The target was a putative restriction endonuclease domain-containing protein from Sphingobacteriaceae: MKHVIDIPRTAMEVFNMLPEGTRCEVIDNTLYMSPSPNYDHQDLLGDIFVMLKEATTKNQWGKVFIAPFDVYLSGEADVVQPDLIFVKDQHNSIIQKNGIHGVPDLVIELLSSNKSYDTKKKFDLYQRNLIPEYIIIDPETKEVWQYLLGEDGRYEQIASEKGRLVVSALNAQFSF

The starting design was a 66-residue minibinder: REYLEFNMDLVFKLLPRFERGELDEDEFEYLIAYAEVIGDDELVRELIDEARRKGYKFDFRFFRRR

At the site, the binder's first strand paired with a target strand, with binder Leu4 and Phe6 making backbone hydrogen bonds to target Met33 and Leu31. The binder's first two helices met a largely nonpolar patch that included target Pro8, Ala11, Val14 and Leu18, while its third helix reached target His3. All structures and binding effects described here came from computation rather than measurement.

The first design carried Tyr3→Met and Phe6→Leu, and its predicted affinity was higher. In the binder's opening loop, Tyr3 had rested on target Ser34, Pro35 and Asn114 and hydrogen-bonded to Ser112. The flexible methionine lay instead against target Tyr32 and Tyr117, whose aromatic rings may have suited it. On the strand, Leu6 kept the backbone bond and packing with target Leu31. Neither mutation could be credited alone, and both were carried forward in the best design so far.

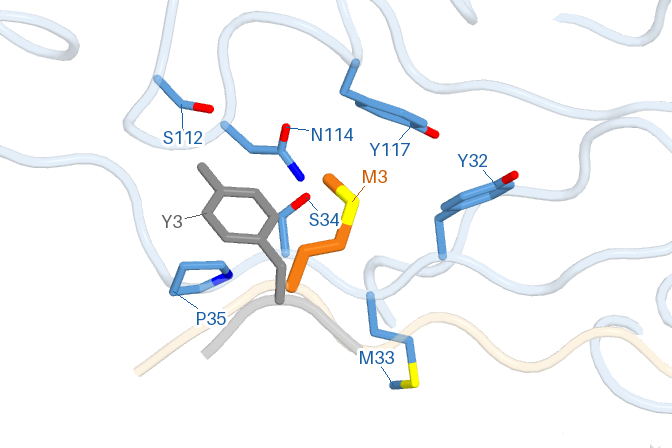
Tyr3→Met, with the old side chain in gray, the new one in orange, and target residues including Tyr32, Pro35 and Tyr117 in blue. Dashes in these pictures mark polar contacts in a single prediction; the text goes by what most predictions agree on, which may be fewer bonds.

With Glu19→Val and Ile38→Val, predicted affinity decreased. Position 19, in the first helix, only grazed the target's N-terminus with either side chain. In the second helix, Ile38 had touched target Pro8, Val14 and Met17, whereas valine, one carbon smaller, reached only Val14. The thinner packing may have contributed, and the pair was dropped.

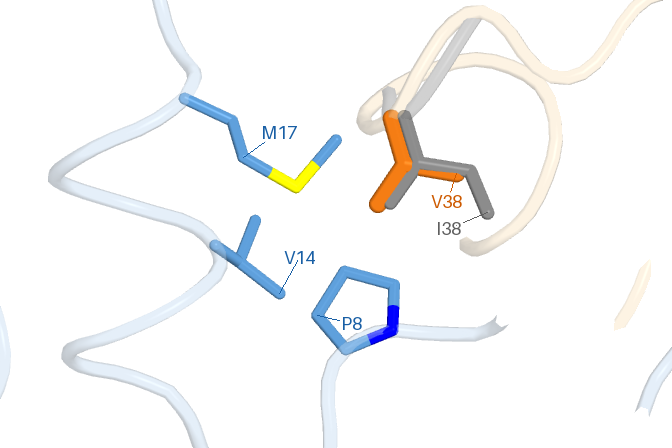
Ile38→Val beside target Pro8, Val14 and Met17.

Leu4→Met and Asn7→Gly, both on the strand, were predicted to destabilize the complex greatly. Met4 preserved the contacts with target Met33, but Gly7 lost asparagine's hydrogen bond and packing with target Thr30. Binder Asp9 also lost its hydrogen bond to target Asn29. Glycine may have both removed a polar anchor and loosened the strand.

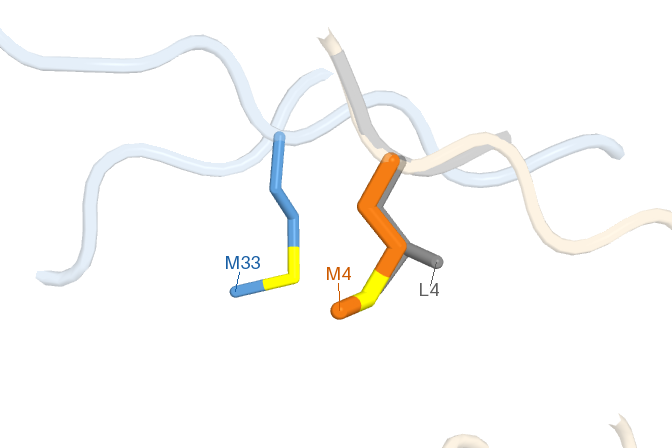
Leu4→Met beside target Met33.

Next came Glu2→Val and Tyr34→Glu, for which predicted affinity was much lower. Loop position 2 stayed at the fringe of the interface. In the second helix, Tyr34 had only brushed target Ile7, Pro8 and Val14, and glutamate pressed more closely on all three. More contact need not help: a charge against nonpolar groups gives up water without gaining a partner, which may have been the cost here.

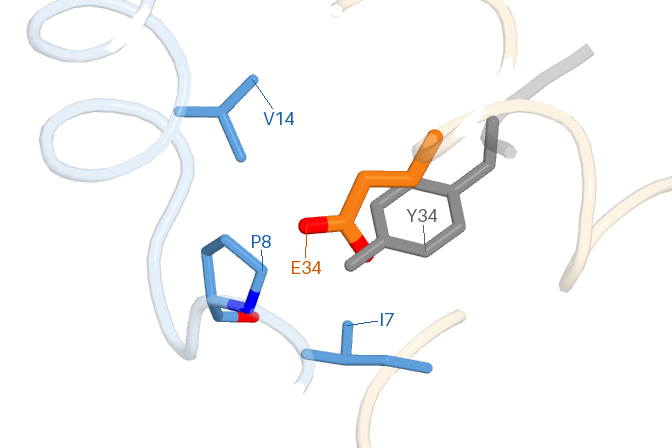
Tyr34→Glu beside target Ile7, Pro8 and Val14.

Combining Leu6→Val with Asp40→Glu lowered predicted affinity. Val6 retained the strand's bond and packing with target Leu31. Asp40, in the loop after the second helix, had skimmed target His3, and glutamate made no lasting contact. These small differences did not clearly explain the decline.

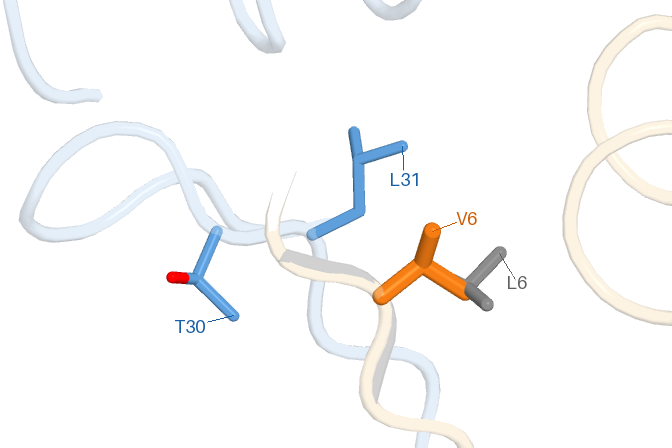
Leu6→Val beside target Thr30 and Leu31.

For Leu4→Gln with Met8→Ala, predicted affinity fell steeply. Gln4 maintained the strand contacts, though it put a polar amide against target Met33. Early in the first helix, Met8 had spread across target Arg9, Thr10, Ala11 and Val14. Alanine kept the backbone bond to target Asn29 but packed against Thr10 alone. Losing so much buried surface was a plausible cause, and new contacts elsewhere did not make up the difference.

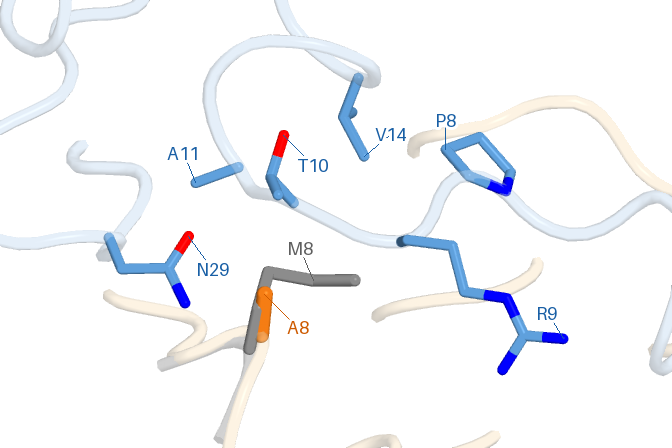
Met8→Ala among target Arg9, Thr10, Ala11, Val14 and Asn29.

The design with Asn7→Asp and Glu19→Leu had lower predicted affinity than the best design so far. Leu19, like glutamate, hardly reached target Met1. Asp7 lost the hydrogen bond and packing with target Thr30. Aspartate resembles asparagine in shape, but it is charged and its side chain cannot donate a hydrogen bond, so the neutral amide may have mattered.

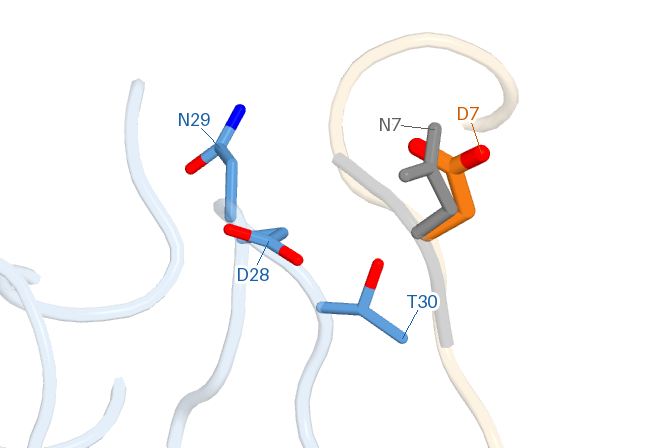
Asn7→Asp near target Asp28, Asn29 and Thr30.

Glu2→Phe together with Asp9→Leu was predicted to destabilize the complex severely. No reliable binding arrangement emerged, so the new contacts could not be read. Glu2 had been peripheral, while Asp9, in the first helix, had made a hydrogen bond to target Asn29 that leucine's side chain could not supply.

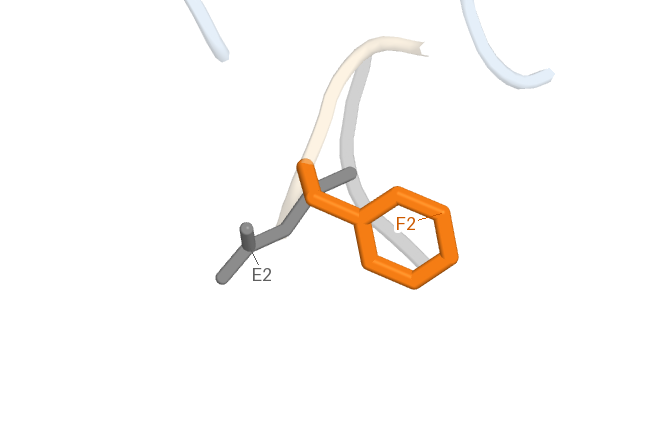
Glu2→Phe, with no target residue near enough to be drawn.

Predicted affinity dropped sharply with Leu15→Ser and Ile38→Tyr. Leu15, in the first helix, had no persistent target contact, and serine picked up target Ile5. Tyr38 still touched target Pro8 and Met17 but lost Val14, and binder Met8 lost target Arg9. The bulky ring may have fitted the patch poorly, or the small, polar serine may have weakened the binder's own helix packing.

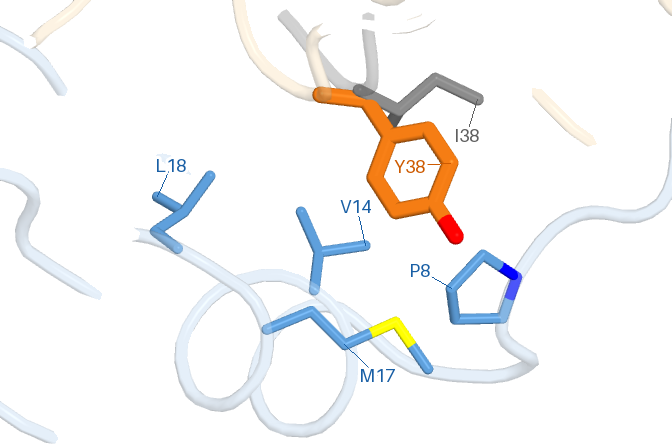
Ile38→Tyr beside target Pro8, Val14, Met17 and Leu18.

Another design paired Leu6→Phe, a return to the starting residue, with Met8→Val, and its predicted affinity was far lower. Phe6 made the same contacts as leucine. Val8 kept target Thr10 and Ala11 and gained Leu31, but no longer reached Arg9 or Val14. Binder Ile38 also lost target Val14 and Met17. As with alanine, a shorter side chain at position 8 seemed unable to span the patch, though the reversion may have shared the cost.

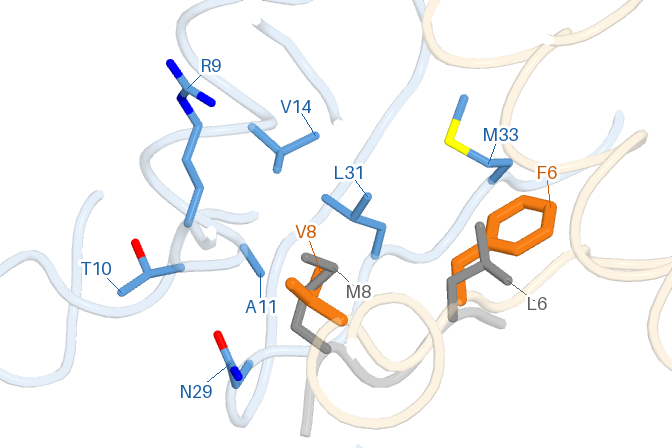
Met8→Val and Leu6→Phe near target Arg9, Ala11, Val14, Leu31 and Met33.

Phe12→Leu and Val37→Asn brought a decrease in predicted affinity. In the first helix, Phe12 had covered target Pro8 and Arg9, and leucine retained only Arg9. In the second helix, Asn37 still met target Met33, but offered an amide where valine had offered hydrocarbon. Binder Ile38 lost target Met17 as well. Any of these differences could have contributed.

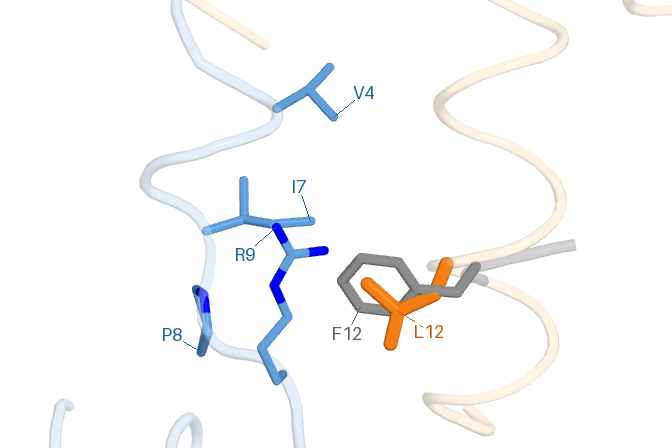
Phe12→Leu near target Pro8 and Arg9.

When Glu19→Arg was combined with Tyr34→Glu, predicted affinity was much lower. The binder could not be placed on the target with confidence. Both original residues had made only glancing contacts, but this second poor result with Glu34 added to the suspicion that charge was unwelcome beside target Ile7, Pro8 and Val14.

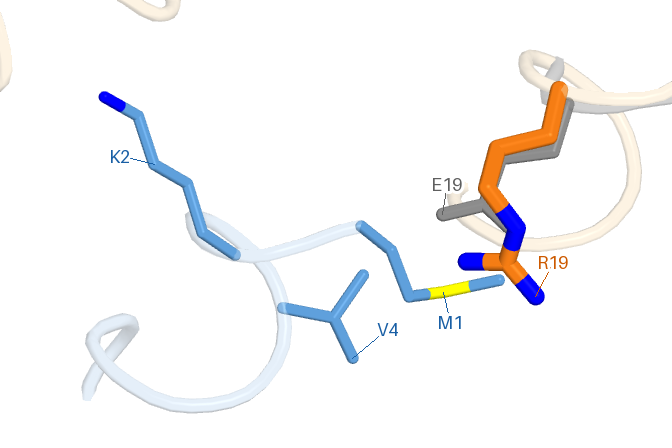
Glu19→Arg near target Met1, Lys2 and Val4.

Leu15→Glu with Tyr34→Arg was predicted to destabilize the complex strongly. Again there was no dependable model of the bound state. Charges of both signs at position 34 had now accompanied large losses. Since Leu15 and Tyr34 had made little contact with the target, they may have been supporting the binder's own fold, a role that charged residues would fill poorly.

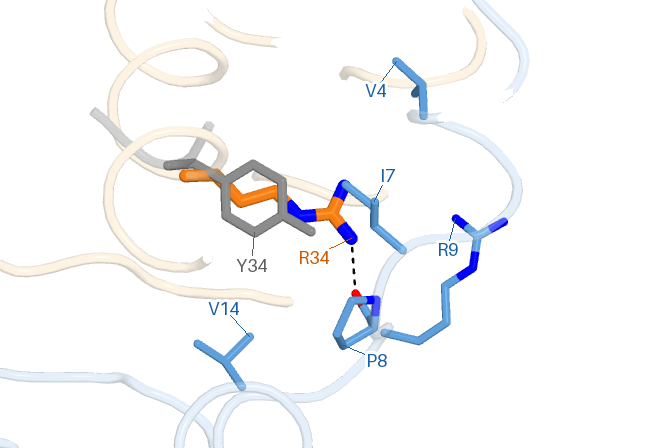
Tyr34→Arg near target Ile7, Pro8 and Val14.

Glu19→Asp with Ile38→Val left predicted affinity essentially unchanged. Val38 again gave up target Pro8 and Met17. However, Asp19 packed against target Met1 and hydrogen-bonded to its backbone, and binder Glu46 gained a salt bridge with target Lys2. This design differed from the earlier Val38 design only at position 19, so aspartate served better there than valine, perhaps through these polar contacts. The best design so far was retained.

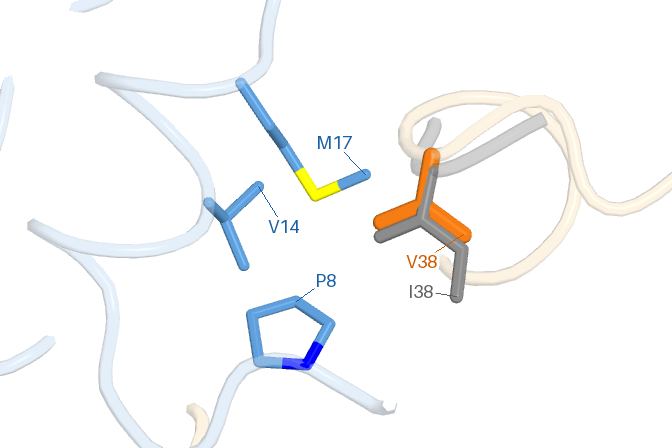
Ile38→Val with target Pro8, Val14 and Met17.

A large decrease in predicted affinity followed Glu2→Gln and Glu5→Phe. Gln2 remained marginal, and on the strand Phe5 lay against target Thr30 and Tyr32, just as glutamate had. The contacts did not account for the loss, although the pair did remove two negative charges.

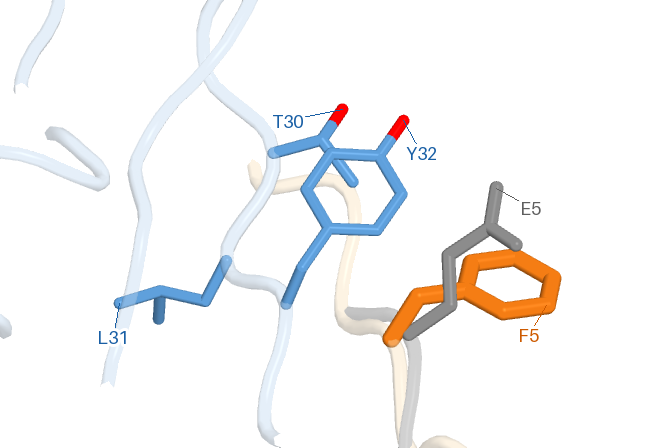
Glu5→Phe beside target Thr30, Leu31 and Tyr32.

With Leu6→Ser and Val37→Trp, predicted affinity was far lower. No trustworthy complex was obtained. Leu6 and Val37 had packed against target Leu31 and Met33, neighbors on one face of the target strand. Serine may have left a polar gap there, while tryptophan may have been too large for the space.

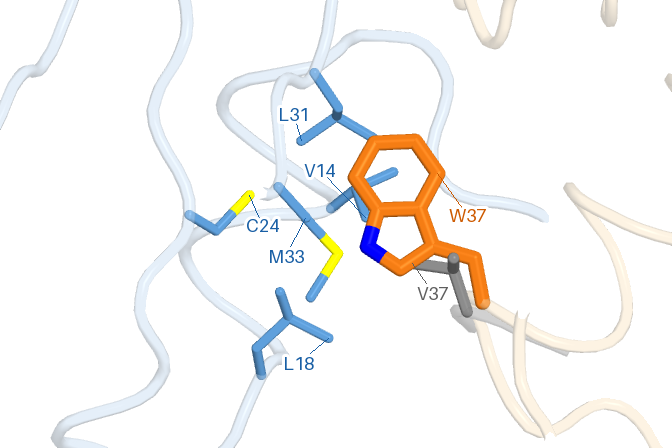
Val37→Trp, laid onto the earlier design's pose, near target Val14, Leu18, Leu31 and Met33.

Phe12→Met and Glu19→Tyr, both in the first helix, increased predicted affinity. Met12 kept target Arg9 and lost Pro8, as leucine had, so that loss did not by itself rule out a gain. Tyr19 packed against target Val4, where glutamate had only brushed Met1. Its ring may have supplied the reach that valine and leucine lacked, although the two mutations were not separated. Both were kept.

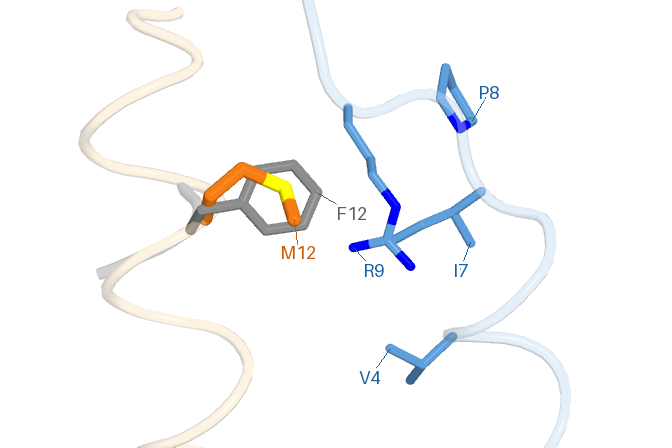
Phe12→Met near target Val4, Ile7, Pro8 and Arg9.

This design was the best overall. It carried Tyr3→Met, Phe6→Leu, Phe12→Met and Glu19→Tyr, with a confidently modelled interface and much higher predicted affinity than the starting design.

Its sequence was: REMLELNMDLVMKLLPRFYRGELDEDEFEYLIAYAEVIGDDELVRELIDEARRKGYKFDFRFFRRR

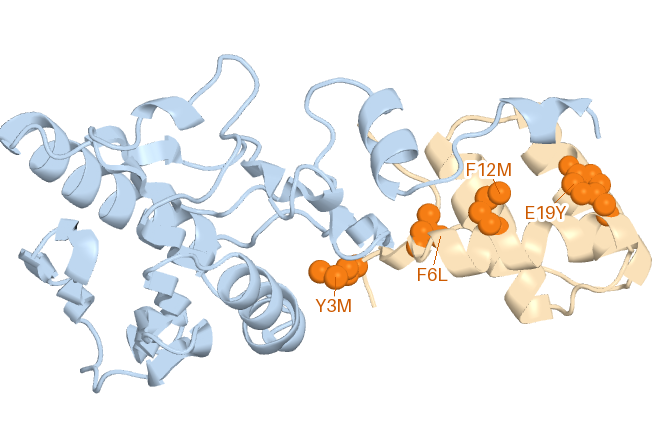
The whole final complex, with the target in pale blue, the binder in pale orange, and side chains that differ from the start as orange spheres.

Because mutations always came in pairs, the lessons for single positions remained inferences. The predictions favored a binder strand paired with target Leu31 and Met33, with leucines at binder positions 4 and 6 and Glu5 between them. Binder Asn7 and Asp9 supplied hydrogen bonds to target Thr30 and Asn29, and flexible Met3 lay against target Tyr32 and Tyr117.

In the helices, the predictions favored a long nonpolar side chain at binder position 8 to span target Arg9 to Val14, and compact hydrophobic ones at 37 and 38 for target Met33, Pro8, Val14 and Met17. They also favored binder Met12 on target Arg9 together with Tyr19 on target Val4. Binder Tyr34 ended up packed against target Ile7 and hydrogen-bonded to the backbone of Pro8. The changes to avoid, on this computed evidence, were shortening binder Met8, replacing Glu2, Asn7 or Asp9, putting charge at 34, making 4, 6, 15 or 37 polar, and forcing large rings into 37 or 38.